# A nanobody against a polymerase nucleotidyl transferase domain

The target was a polymerase nucleotidyl transferase domain-containing protein, possibly just one domain of it.

Target sequence: MRLKTSKRGIKEIEYLLPKIKQHMVDTYGGRLESVVLFGSFAKNNATSGSDIDIAIILKGDVNTSREIDRIIGFISDTGLEHDELISILPVSSDDIDNSAWPLYKSLREEGVAI

Starting nanobody: QVQLVESGGGSVQAGGSLRLSCAASGRTDSLHAMAWFRQAPGKERENVAVIILGNGVTYYAESVKGRFTISRDNAKNTVYLQMNSLKPEDTAVYYCAAIKSWLVPIDDPNGYDYWGQGTQVTVSS

Predicted starting complex, target first:
């Protein structure tokens, strides 16, 4: 029995990325600094069960729960419609250069803004 | 602070191949990505291919996928575009570009910080 493993990358989800980007533009307007794909899809190393990992870079203070509440309806509906799992990380633009967290280093080195 | 110099352009018949090179010099350790763009007469500049310098991951415009390959020589700070199965619609001025910020969309020419002068590619039928 052959394992059905094939790596997925940005090309497999590129049809979806403009929809995600446009929703964030509509939701946040001028507060939105960037929408950044990261994680396994950005590295062309995703599997069938991988999340599409999206960072949304926002000006000013960021309350993670509040920002997730604002967009979860869209994210859940879009994920269901396209049979994908979409994971959102809200990040304050004030934090992205100064954080020692490995995730922020990964964002800066490997992230792909859309 | 970064200088980009393209080479390898020219004329070729449809179905042929060309290899473009882009030599980068200066403060290249600050770059996030390098890319090729092209502009045909009467059209807007469009992304062709991108390489993320941190991990070597590549991206391609749909119109060139499977025919073009972007790569780099880490020792020489040189990025290449191998163009195979060329078509007349690939005729354009090709530009090497580089971007510092990971926050700017990689296919948006308006976000790129450094540009080469361009090299003409002409594909005749």
């Amino acid at each position: 029995m052959r394992l059905k493993t094939s790596k997925r990358g940005i090309k497999e989800i590129e049809y979806l990325l403009p929809k995600i980007k446009q929703h964030m533009v509509d939701t946040y307007g001028g507060r939105l600094e960037s929408v950044v794909l990261f994680g396994s899809f950005a590295k062309n190393n995703a599997t069938s069960g991988s999340d599409i990992d999206i960072a949304i870079i926002l000006k000013g203070d960021v309350n993670t729960s509040r920002e997730i509440d604002r967009i979860i309806g869209f994210i859940s509906d879009t994920g269901l419609e396209h049979d994908e799992l979409i994971s959102i990380l809200p990040v304050s633009s004030d934090d992205i250069d100064n954080s020692a967290w490995p995730l922020y280093k990964s964002l800066r080195e490997e992230g792909v803004a859309i | 602070q970064v200088q980009l110099v393209e080479s390898g352009g020219g004329s070729v018949q449809a179905g042929g191949s060309l290899r473009l090179s882009c030599a980068a010099s200066g403060r290249t350790d600050s770059l996030h990505a390098m890319a090729w763009f092209r502009q045909a007469p009467g059209k807007e500049r469009e992304n062709v291919a991108v390489i993320i310098l941190g991990n070597g991951v590549t991206y391609y415009a749909e119109s060139v996928k499977g025919r073009f390959t972007i790569s780099r020589d880490n020792a020489k700070n040189t990025v290449y575009l191998q163009m195979n199965s060329l078509k007349p619609e690939d005729t354009a001025v090709y530009y090497c570009a580089a971007i510092k910020s990971w926050l700017v969309p990689i296919d948006d020419p308006n976000g790129y910080d450094y540009w080469g002068q361009g090299t003409q590619v002409t594909v005749s039928s």

The site centered on target residues L107 to I114, running from a helix into a loop. Beside them lay a hydrophobic patch (V36, I57, I96), strand residue S34, and I10, K43 and N44. Each chain is numbered sequentially, without antibody numbering. All structures and effects here came from computation, and none was measured.

## The CDR2 and CDR3 contacts

The first mutant combined N55S and L103Y, and the prediction was, in a word, better. In CDR2, S55 rested on target E110 as asparagine had. In CDR3, Y103 kept the backbone hydrogen bond to target S34 and the contact with I96, but no longer packed against S34. New contacts appeared elsewhere: binder S30 with target R108, binder H32 with target G111, and binder I52 with target E110. The loops may have seated more closely. Both mutations entered the working design.

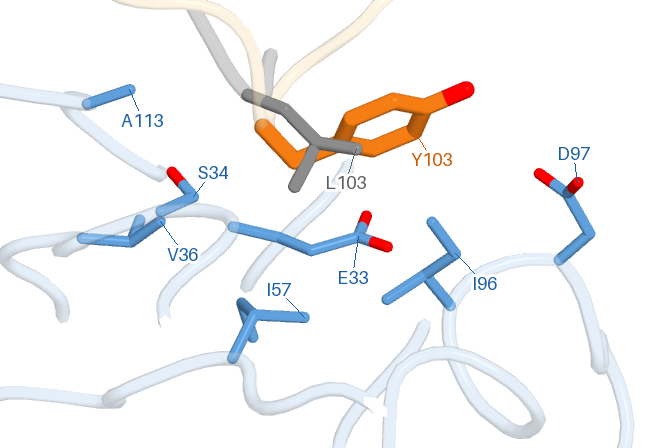
L103Y near target S34, V36 and I96, with the old side chain gray, the new one orange and target residues blue. Here and below, any dashes link polar atoms that lie close in one sampled model; the text follows the consensus of the predictions, so the two can differ.

## CDR1 and the target backbone

Grafting S30T, H32Q and G54D onto the working design greatly loosened its predicted grip, leaving no reliable pose. Binder S30 had hydrogen-bonded through its backbone to target R108, binder H32 to the backbones of target R108 and G111, and binder G54 to the backbone of target E109. Such bonds depend on precise geometry, which any of these mutations might have disturbed.

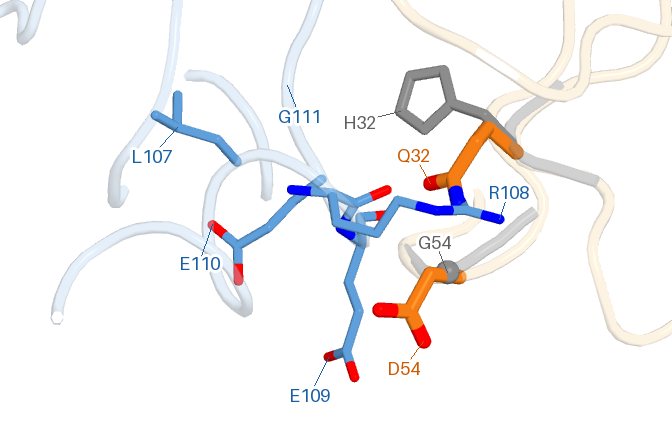
H32Q and G54D overlaid on the earlier pose, beside target L107 to G111.

H32Y with Y103L was predicted to be strongly unfavorable, and the complex became uncertain. Leucine at binder position 103 had been accommodated at the start, so suspicion fell more on Y32, perhaps too long to replace histidine against target G111.

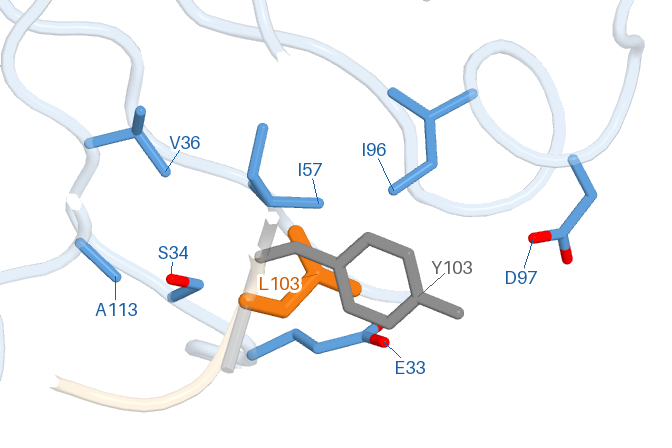
Y103L near target S34, V36 and I96.

## Hydrophobic packing

Under S55H, W102L and V104E, the modelled interface became far weaker, with no dependable placement. Binder W102 had spanned target V36, I57, I96, L107 and R108, a surface leucine probably could not cover. The mutant also put a charge where binder V104 had grazed target A113, and a ring beside target E110.

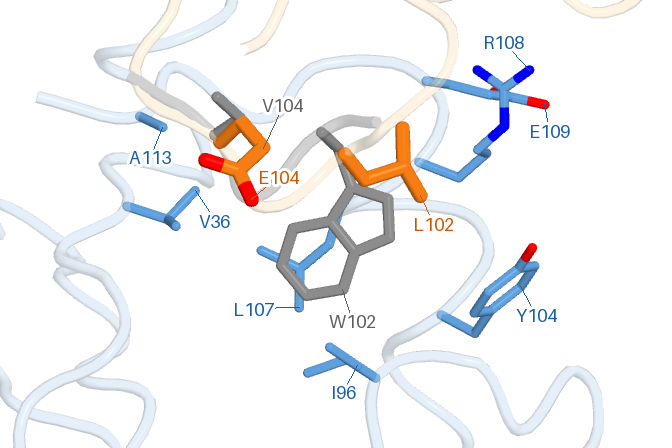
W102L and V104E overlaid on the earlier pose, near target V36, I96, L107 and A113.

Predicted affinity for I52H, V104Y and I106L was severely compromised, and docking was unresolved. Binder I52 and I106 had both leaned on target V112, with I106 also bonding backbone to backbone with target A113. A polar ring and a differently branched side chain may have spoiled that fit, though Y104 added bulk too.

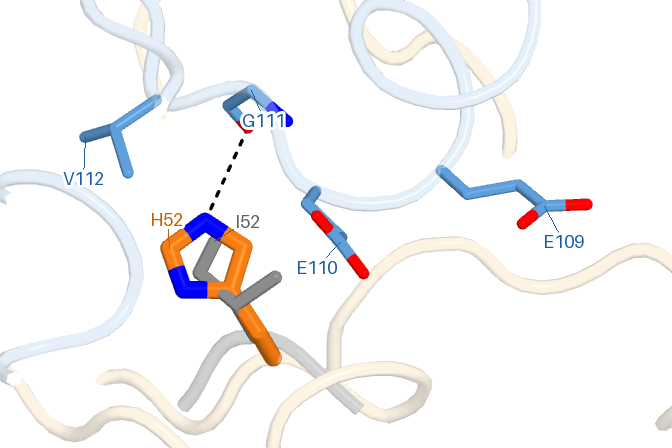
I52H beside target E109 to V112.

For I99K, S101R and W102Y, the computed verdict was better. Binder positions 99 and 101 made no persistent target contact before or after. Y102 gave up target V36 and I57, still packed against I96, L107 and R108, and added a hydrogen bond to the I96 backbone. That bond plausibly helped, although the new charges could have acted indirectly. All three were carried forward.

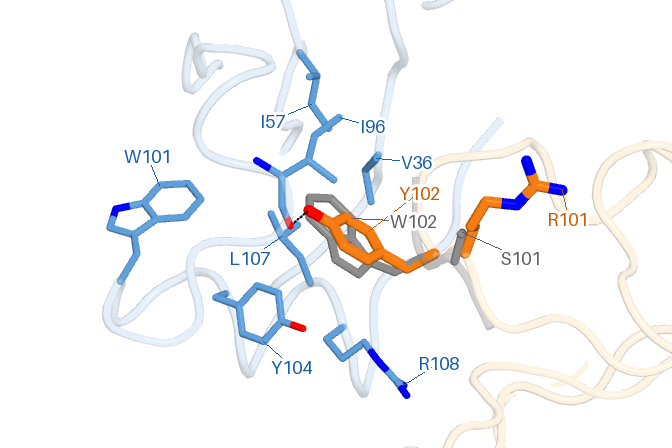
W102Y and S101R near target V36, I96, L107 and R108.

## CDR2 along the acidic edge

Adding G54E and Y59V improved the predicted grip. Binder E54 traded glycine's backbone bond to target E109 for packing against it, bringing two negative charges close. Position 59 went from brushing target E14 to brushing I10 and V112. Binder I52 gained packing on target V112, while binder V57 lost target N44. These contacts did not clearly explain the gain. The pair joined the working design.

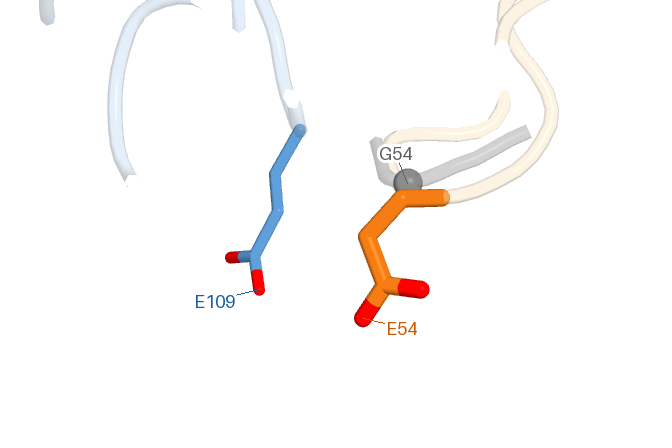
G54E beside target E109.

## CDR3 and its neighbors

S30L with Y102D was computed as highly unfavorable, without a credible pose. Binder Y102 had lain against target I96, Y104, L107 and R108, and a short, charged aspartate seemed ill suited to that largely nonpolar surface. L30 might also have upset the backbone bond to target R108.

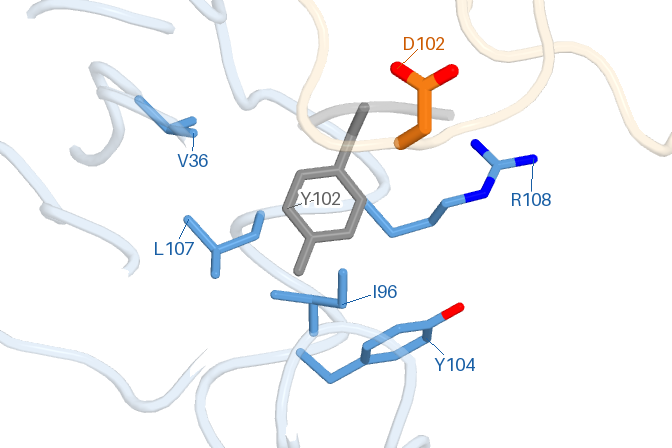
Y102D overlaid on the earlier pose, near target I96, Y104, L107 and R108.

With Y103I and I106V, the predicted interface weakened sharply and its arrangement was unclear. Both binder positions had made backbone hydrogen bonds, to target S34 and A113 respectively. The smaller side chains may have supported those bonds less well by reducing packing on target I96 and V112.

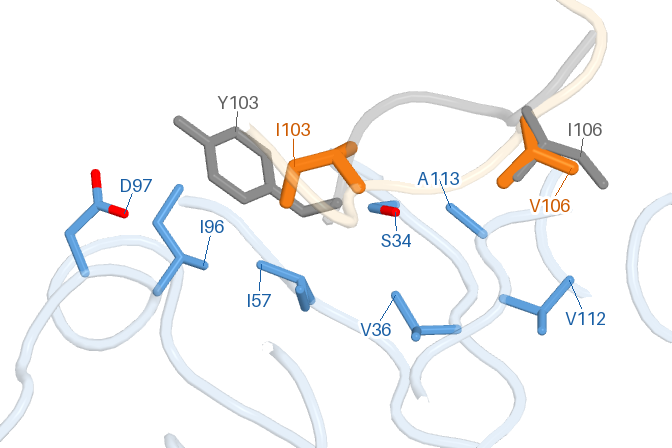
Y103I and I106V overlaid on the earlier pose, near target S34, I96, V112 and A113.

Expected affinity for P105G and I106A fell steeply, and no trustworthy complex emerged. Binder P105 had covered target I114, and binder I106 target V112. The mutations removed most of that nonpolar surface, and glycine probably made the loop floppier.

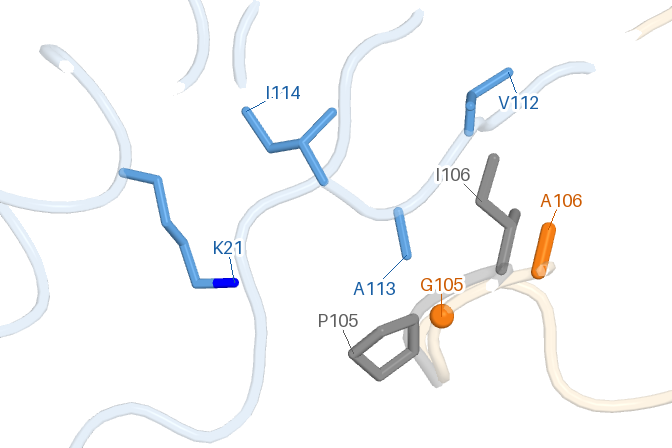
P105G and I106A near target V112, A113 and I114.

S55N with Y103L came out far worse in the prediction, lacking a settled pose. This restored two starting residues that had once contacted target E110, S34 and I96, so their old contacts did not account for the collapse. The intervening mutations may have made the design depend on S55, Y103 or both.

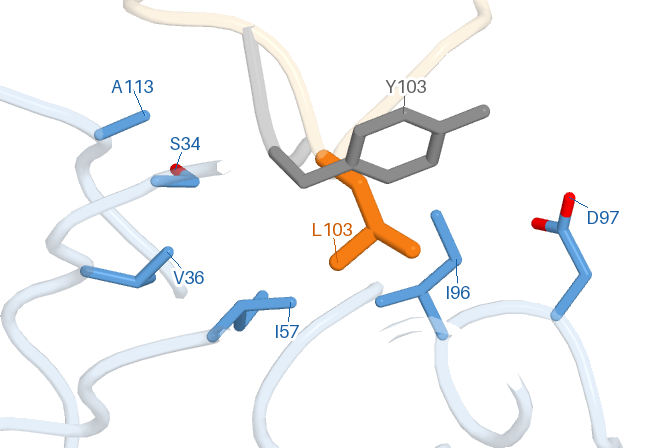
Y103L overlaid on the earlier pose, near target S34, V36 and I96.

## Across the three loops

Introducing H32I and V104I greatly loosened the modelled grip and left the placement in doubt. Binder V104 had only skimmed target A113, whereas binder H32 had packed against and hydrogen-bonded to target R108 and G111. Isoleucine's side chain cannot make such bonds, making I32 the likelier cause.

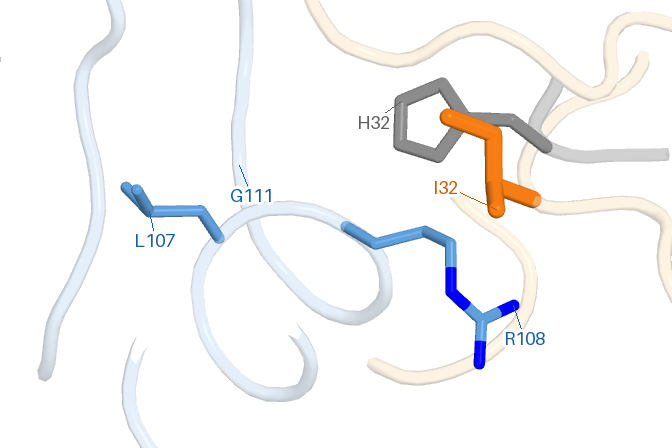
H32I beside target L107, R108 and G111.

S55H, Y102I and Y103N together were predicted to be very unfavorable, with no convincing binding mode. Both binder rings on target I96 were removed, along with the hydroxyl at position 102. Lost packing seemed a likely cause, though H55 also changed the contact with target E110.

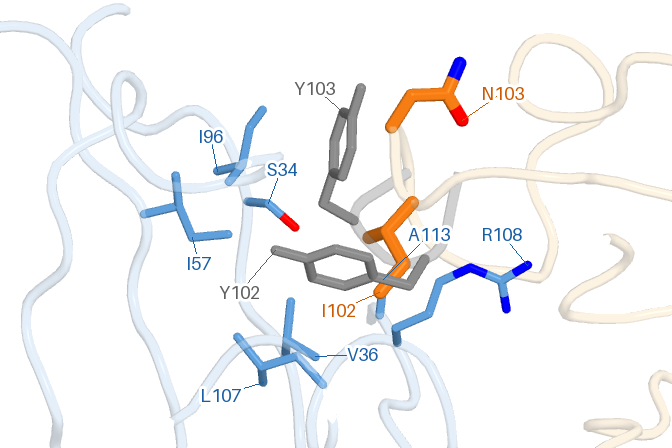
Y102I and Y103N overlaid on the earlier pose, near target S34, I96, L107 and R108.

Under I52N and V57M, the computed interface became much weaker and poorly defined. Binder I52 had packed on target E110 and V112, and binder V57 on target I10 and K43. Polar asparagine may have covered V112 poorly, or the longer methionine may not have fitted.

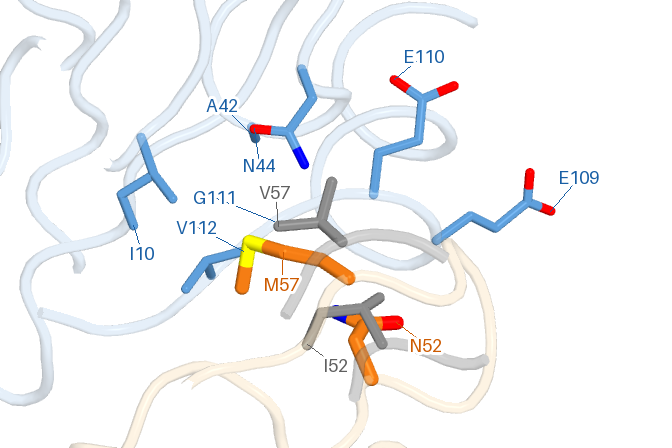
I52N and V57M near target I10, N44, E110 and V112.

Predicted affinity for S55R and V104Y was badly compromised, and the pose was indeterminate. Binder S55 had sat against target E110, so arginine offered a complementary charge. Its size, or that of tyrosine beside target A113, may have outweighed any attraction.

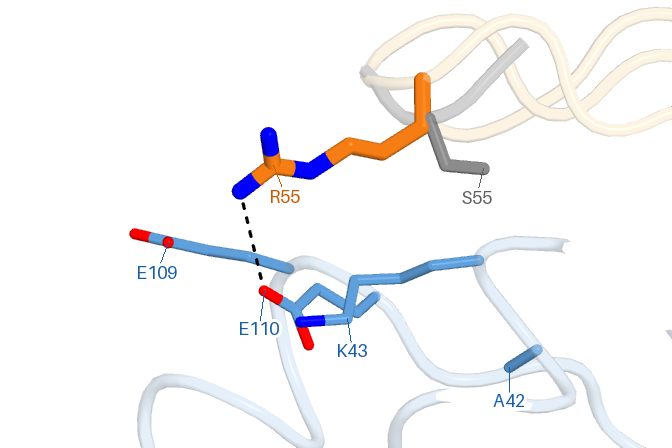
S55R near target K43, E109 and E110.

The forecast for S30D, S55T and Y102F was, in a word, neutral. Binder D30 kept the backbone bond to target R108, and binder T55 stayed on target E110, although binder I52 lost that contact. F102 retained target L107 and R108 but lost I96 and Y104, including the hydrogen bond. An aromatic ring apparently sufficed in this combination. The working design stayed as it was.

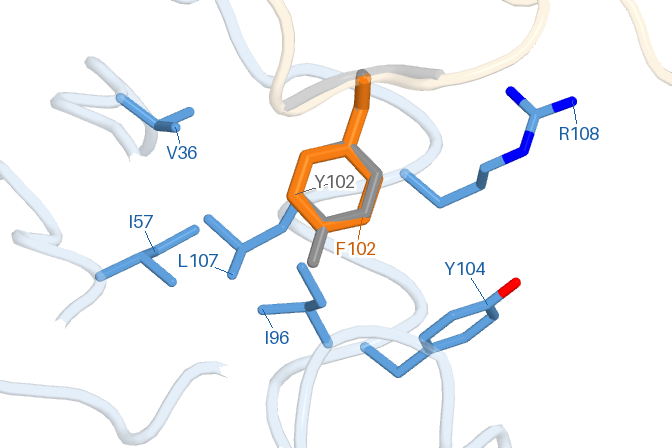
Y102F near target I96, Y104, L107 and R108.

## The whole interface

The best design carried G54E, N55S, Y59V, I99K, S101R, W102Y and L103Y. It was predicted to bind far better than the start, with a confidently modelled interface that included a salt bridge from framework K65 to target E14.

Final nanobody: QVQLVESGGGSVQAGGSLRLSCAASGRTDSLHAMAWFRQAPGKERENVAVIILESGVTVYAESVKGRFTISRDNAKNTVYLQMNSLKPEDTAVYYCAAKKRYYVPIDDPNGYDYWGQGTQVTVSS

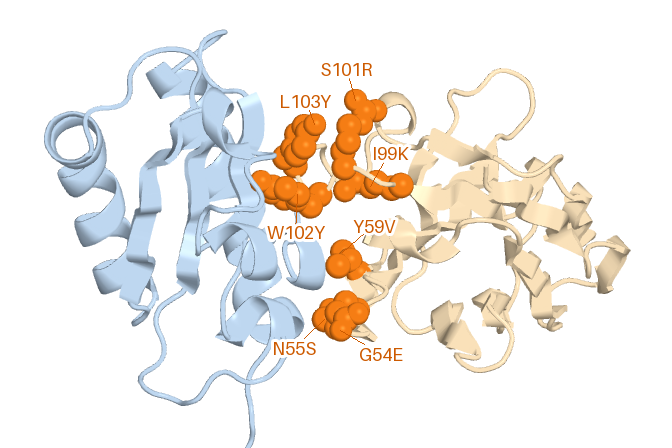
The final complex, with the target pale blue, the binder pale orange and side chains that differ from the start as orange spheres.

Every mutant combined mutations, so preferences at single positions remain inferences. The predictions favored an aromatic ring at binder position 102 against target L107 and R108, and tyrosine at 103 against target I96, with its backbone bonded to S34. They favored binder H32 for hydrogen bonds to the target R108 and G111 backbone, binder I52 and I106 over target V112, and binder P105 on target I114. A small polar residue suited binder position 55 beside target E110, while acidic residues were tolerated at binder positions 30 and 54.

The predictions disfavored combinations that removed either CDR3 tyrosine without supplying another aromatic ring, replaced binder H32, trimmed or polarized the side chains covering target V112, or put bulky residues at binder positions 55 and 104.